# Shaping a minibinder against an XRE-family regulator

The target, from a *Thomasclavelia cocleata* transcriptional regulator with an XRE-family helix-turn-helix domain: MDVLKRLKTIMQSKDISEYKLAKLSGVPQSTINSMFRKYNNPSIYTLECLCKGLDISMSEFFYEDTQPLDNEKHDDFQLLTQEWSKLNSKQRKALLIFLDSITNHLP

The starting minibinder, 82 residues long: SNKSSSSLLKFLRILIGAFRKGLPAFEEAIDKPDEVDEDEFVKILLRKMDKYLKDKLSPEEIKIIEKGLYDFIKKVKEIAKQ

A model of the two together, with the target as the first chain:
């Protein structure tokens, strides 16, 4: 999945500019501009903030209408969204720290 | 389909499942970081996750999780000092 292309698609469908997304998400406009201009994927933290600003869930973000996932990817996405939905705000913050701490050790 | 198309997506799903196995210990670390011993935290969590992780991950991948658990508790304690 191309995360930046998916973000652009959703922004266009909702008529939300980079400026408006910064206001809605709380992510600095310079961060959003750099992300698109330098083709830098957002962190999981930043992506969650952007999705909230777009008024979509993380599960809605990962379902692409133009490139449907195969059955294996679809099942993994469903399980991810189900597990995420079971967590409260504090637990989600702890999860993001946990995921970030582990992924920093990946080769 | 039995074919995995993204190893990172599958790894993240496994990590969230493991996180839930240790949820009370993660919550205690967030709530009372000064009361949590780092070595004991990691030992308790690896024990809670043991069967789940060994069914799904290699020993090398489990070692990455162990390193991440140490970084987690250190980071949580650092955040608490701010």
């Amino acid at each position: 999945m191309d995360v930046l292309k998916r973000l652009k698609t959703i922004m266009q469908s909702k008529d939300i500019s980079e400026y408006k997304l910064a206001k809605l998400s709380g992510v600095p406009q310079s961060t959003i501009n750099s992300m698109f201009r330098k083709y830098n994927n957002p962190s999981i933290y930043t992506l969650e903030c952007l999705c909230k600003g777009l008024d979509i869930s993380m599960s809605e973000f990962f379902y692409e209408d133009t490139q449907p996932l195969d059955n294996e990817k679809h099942d993994d996405f469903q399980l991810l969204t189900q597990e995420w939905s079971k967590l409260n705000s504090k637990q989600r913050k702890a999860l993001l720290i946990f995921l970030d701490s582990i992924t920093n050790h990946l080769p | 389909s039995n074919k995995s198309s993204s190893s990172l997506l599958k790894f993240l799903r496994i990590l969230i499942g493991a996180f839930r196995k240790g949820l009370p210990a993660f919550e205690e670390a967030i709530d009372k970081p000064d009361e949590v011993d780092e070595d004991e935290f990691v030992k308790i969590l690896l024990r809670k996750m043991d069967k789940y992780l060994k069914d799904k991950l290699s020993p090398e991948e489990i070692k990455i999780i162990e390193k991440g658990l140490y970084d987690f508790i250190k980071k949580v304690k650092e955040i608490a000092k701010q």

The site spans two helical stretches of the target. One presents acidic D76 and E83 around L80. The other runs from polar K90 and Q91 into a hydrophobic surface formed by A94, L95, I97, F98, L99 and I102. The binder meets them with helices 1 and 3. All structures and binding effects here are computed estimates awaiting experimental confirmation. Each design is compared with the parent sequence, the best so far, and its edits carry forward only if it improves on that parent.

## The hydrophobic surface and its polar edge

The first design combines I16K and F72Y. In helix 1, I16 rests against target L80, E83 and L95; in helix 3, F72 covers target A94, I97 and F98. The pair leaves a weaker predicted binder. Y72 keeps those contacts and adds a backbone hydrogen bond to target S101, but K16 retains only E83. Losing the leucine contacts is the likelier cost, although neither edit is isolated.

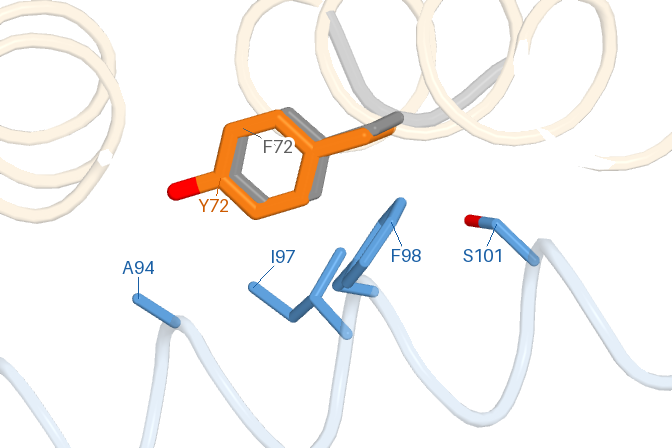
F72Y beside target A94, I97, F98 and S101, with the parent overlaid on the new pose, the old side chain gray, the new orange and the target blue. Each close-up shows one of several predicted models, with close polar atoms joined by dashes; the text goes by what most predictions agree on, which may be fewer bonds.

L23D and E27S replace helix 1 residues that touch target Q91, E27 also through a hydrogen bond. Relative to the parent sequence, they greatly weaken the predicted association. No reliable complex emerges, so the cause is uncertain, but the shorter polar side chains may leave Q91 uncovered.

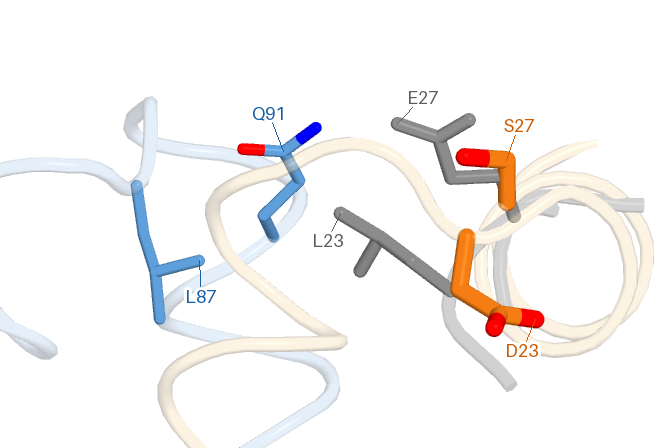
L23D and E27S overlaid on the parent's pose near target L87 and Q91.

The binder next receives F19L and M49L. F19 in helix 1 lies against target A94, L95 and F98, while M49 in helix 2 only grazes F98. Severe impairment of binding is predicted. The binder cannot be placed with confidence; losing the well-packed aromatic ring is a plausible cause, though M49L may contribute.

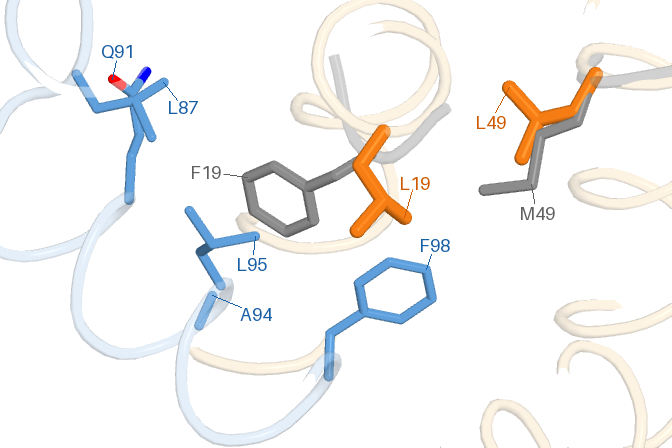
F19L and M49L overlaid on the parent's pose near target A94, L95 and F98.

N2I changes a loop residue with no lasting target contact, and L15M changes a helix 1 residue touching target L99 and I102. They leave a binder predicted to be about equally good. I2 reaches target L106 and M15 keeps leucine's partners, suggesting that methionine fills a similar hydrophobic role.

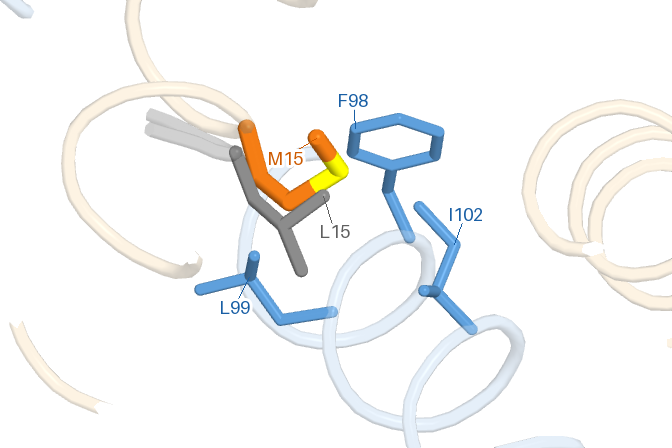
L15M beside target F98, L99 and I102.

F72W enlarges the ring covering target A94, I97 and F98. The modelled association hardly changes. W72 keeps these partners and hydrogen-bonds to the A94 backbone, but losses elsewhere, including binder K75's salt bridge to target D100, may offset the gain.

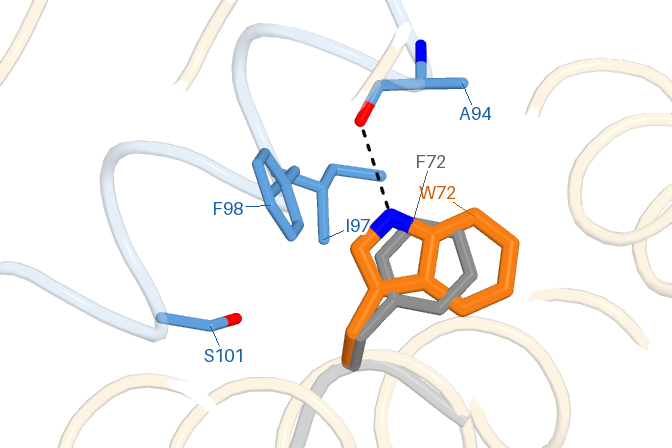
F72W near target A94, I97, F98 and S101, with the parent overlaid on the new pose.

F11N replaces a helix 1 ring lying on target I102 and L106, while E27W replaces the hydrogen-bond partner of target Q91. What follows is a large predicted impairment, with no dependable bound arrangement. Either lost hydrophobic cover or added bulk at the polar edge could be responsible.

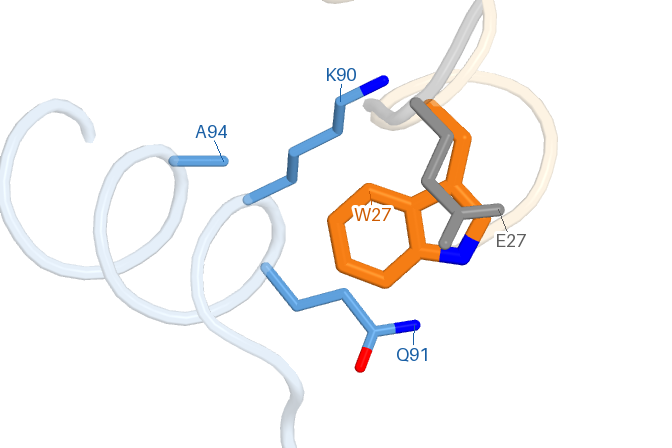
E27W beside target K90, Q91 and A94.

## Helix 1 along target D76, L80 and E83

L15A and I16T shrink neighbors that touch target L99 and I102, and L80, E83 and L95, respectively. They yield a stronger predicted binder, which becomes the parent sequence. T16 keeps its partners, while A15 only brushes the target. In helix 3, I64 gains target I102 and I65 gains target F98, although K75 loses target I97. Less bulk on helix 1 may let helix 3 settle better, but the credit belongs to the pair.

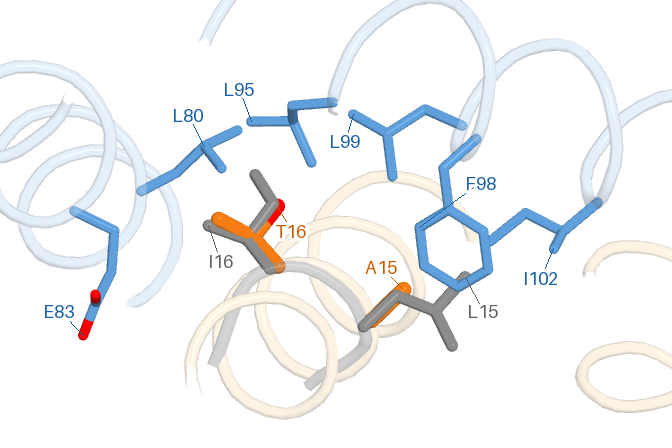
L15A and I16T among target L80, E83, L95, F98, L99 and I102.

T16V removes the hydroxyl beside target L80, E83 and L95, while V76T adds one where helix 3 touches target I97. The computed association stays about the same. V16 adds target L99 and binder K75 regains I97, but T76 nearly loses it, so small effects may cancel.

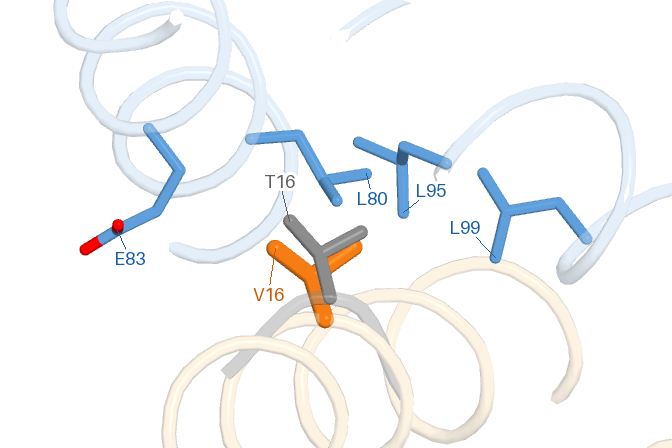
T16V beside target L80, E83, L95 and L99.

K10R alters a helix 1 lysine resting on target D76. No net effect on binding is predicted. R10 scarcely reaches D76, while binder K75 regains target I97. With the positive charge preserved, close packing here may matter little.

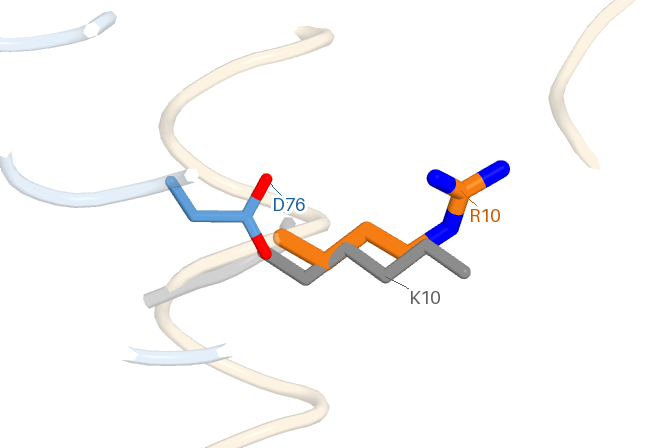
K10R beside target D76.

L9Q replaces a helix 1 leucine against target K73, D76 and F77, and F72V removes the ring over target A94, I97 and F98. The result is a far weaker predicted binder with no trustworthy placement. Stripping hydrophobic surface from both contacting helices probably explains this, though their shares are unknown.

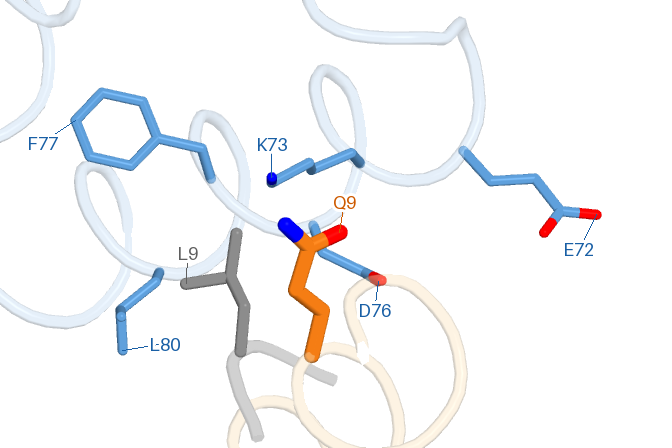
L9Q overlaid on the parent's pose near target K73, D76, F77 and L80.

R20W replaces a helix 1 arginine that forms a salt bridge with target E83 but sits near positively charged K86. It comes with K67M, where helix 3 touches target H105. Predicted association is essentially unaltered. W20 hydrogen-bonds to E83 and lies against target K86 and L87, while M67 keeps H105. New packing and reduced repulsion may balance the lost salt bridge.

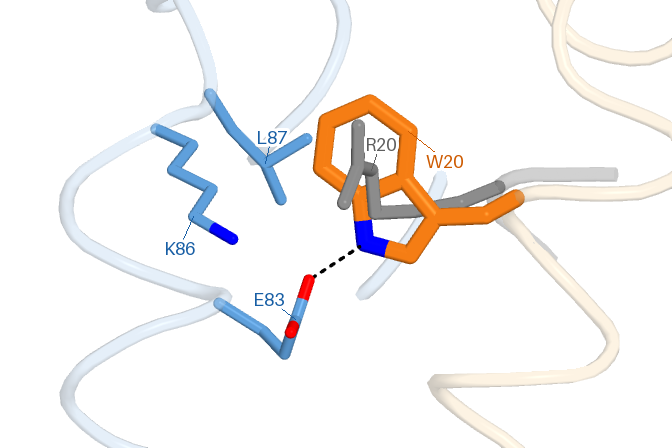
R20W beside target E83, K86 and L87.

G17Q adds a side chain at a helix 1 position with no persistent target contact. Enhanced binding is predicted, and the edit joins the parent sequence. Q17 lies against target E83, probably extending the interface with a polar group suited to that acid. Replacing glycine may also steady the helix.

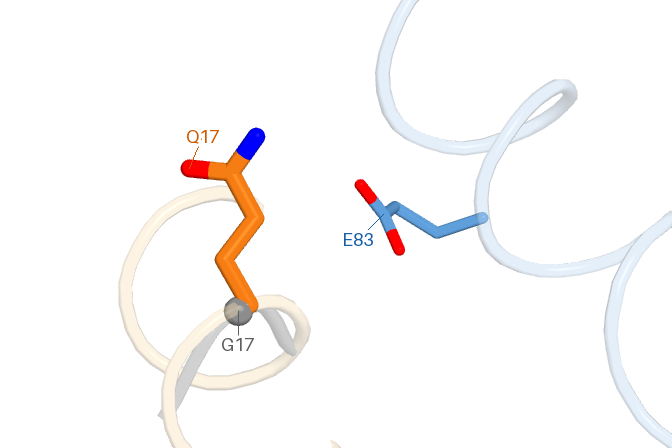
G17Q beside target E83, with the parent overlaid on the new pose.

## The middle of helix 1 and its end near target K90

L12K puts a charge where leucine lightly touches target L80, L99, I102 and T103, and D31W replaces the salt-bridge partner of target K90. They leave a weaker predicted binder. K12 contacts target F62 and hydrogen-bonds to its backbone, while W31 only skims K90 and binder I30 loses it. Both the broken charge pair and a lysine near hydrophobic residues could be costly.

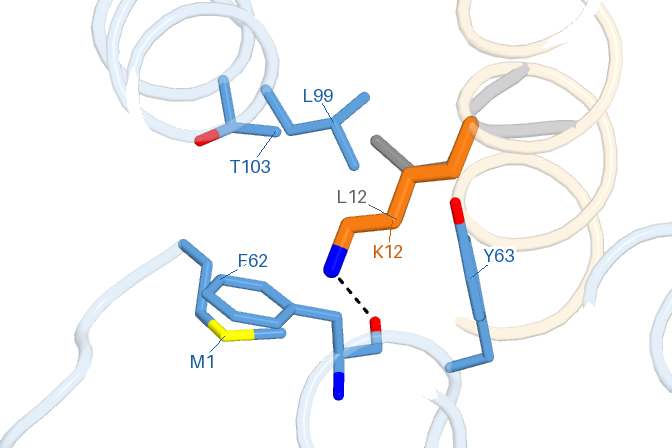
L12K near target F62, L99 and T103, with the parent overlaid on the new pose.

A15Y enlarges the alanine that brushes target F98, L99 and I102, while E27T shortens the partner of target Q91. Together they weaken the modelled association. Y15 packs against L99 and I102, but binder I64 and I65 lose the contacts they gained earlier, and T27 lacks the Q91 hydrogen bond. This fits the idea that bulk at position 15 holds helix 3 away, without proving it.

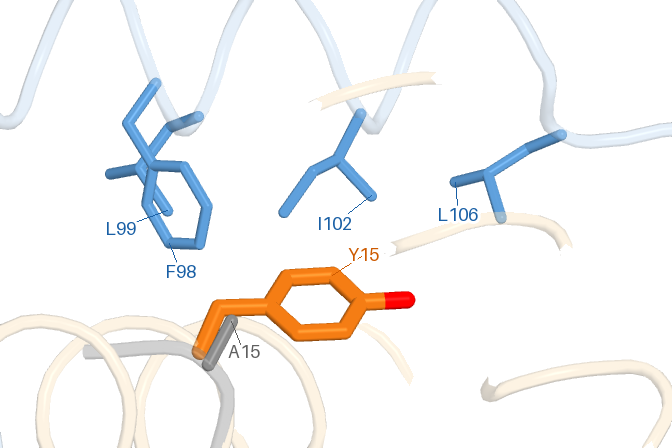
A15Y near target F98, L99, I102 and L106, with the parent overlaid on the new pose.

R20M replaces the arginine between target E83 and K86, and I30M changes a residue touching target K90 and A94. Predicted binding is enhanced, and both edits carry forward. M20 gives up the salt bridge to lie against target K86 and L87, while M30 adds target K93 and I97. Flexible methionines plausibly suit the hydrocarbon stems of these lysines, and a charge repulsion disappears, but the separate contributions are unknown.

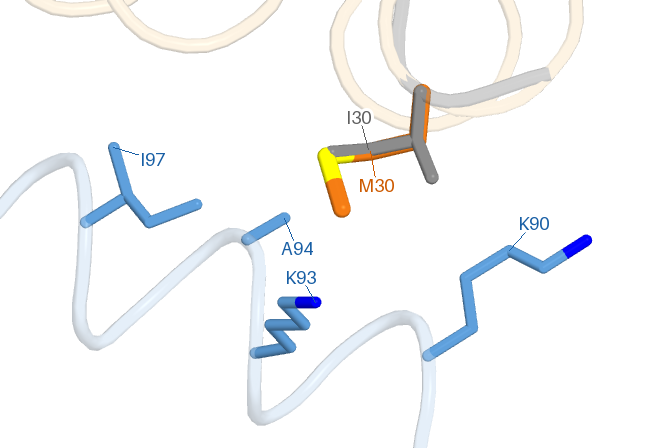
I30M near target K90, K93, A94 and I97, with the parent overlaid on the new pose.

T16I restores the starting residue where threonine touches target L80, E83 and L95. It leaves a far weaker predicted binder. I16 keeps these partners and adds target L99, yet binder R13, Q17 and M20 lose their packing with target L80, E83 and K86, respectively. Since valine is tolerated in an earlier paired design, size seems a likelier cause than the missing hydroxyl.

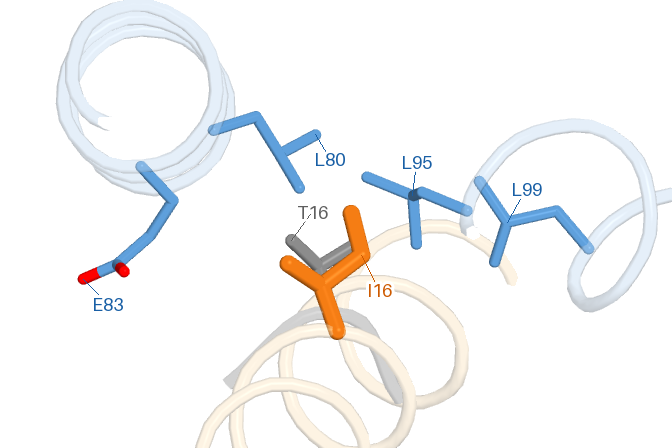
T16I beside target L80, E83, L95 and L99.

## The whole interface

The best design carries L15A, I16T, G17Q, R20M and I30M, and is predicted to bind far better than the start.

Its sequence: SNKSSSSLLKFLRIATQAFMKGLPAFEEAMDKPDEVDEDEFVKILLRKMDKYLKDKLSPEEIKIIEKGLYDFIKKVKEIAKQ

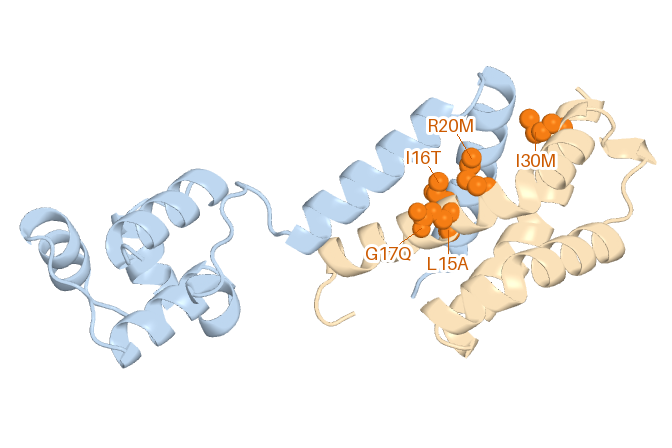
The final complex, with the target pale blue, the binder pale orange and the side chains that differ from the start as orange spheres.

The predictions favor a binder that covers the target's hydrophobic surface with aromatic rings at positions 11, 19 and 72, supported by L9, L23, I64 and I65. Much of this evidence comes from contacts and paired edits, so individual importance remains inferred. In the middle of helix 1, they favor compact residues, A15 and T16, which appear to let their neighbors reach the target.

Around this core, they favor Q17 hydrogen-bonding to target E83, methionines at 20 and 30, and retention of E27 and D31 opposite target Q91 and K90. They argue against shrinking the hydrophobic anchors or swapping them for small polar residues, placing lysine at 12 or 16, and adding bulk at 15 or 16, where a local gain in contact can cost packing elsewhere.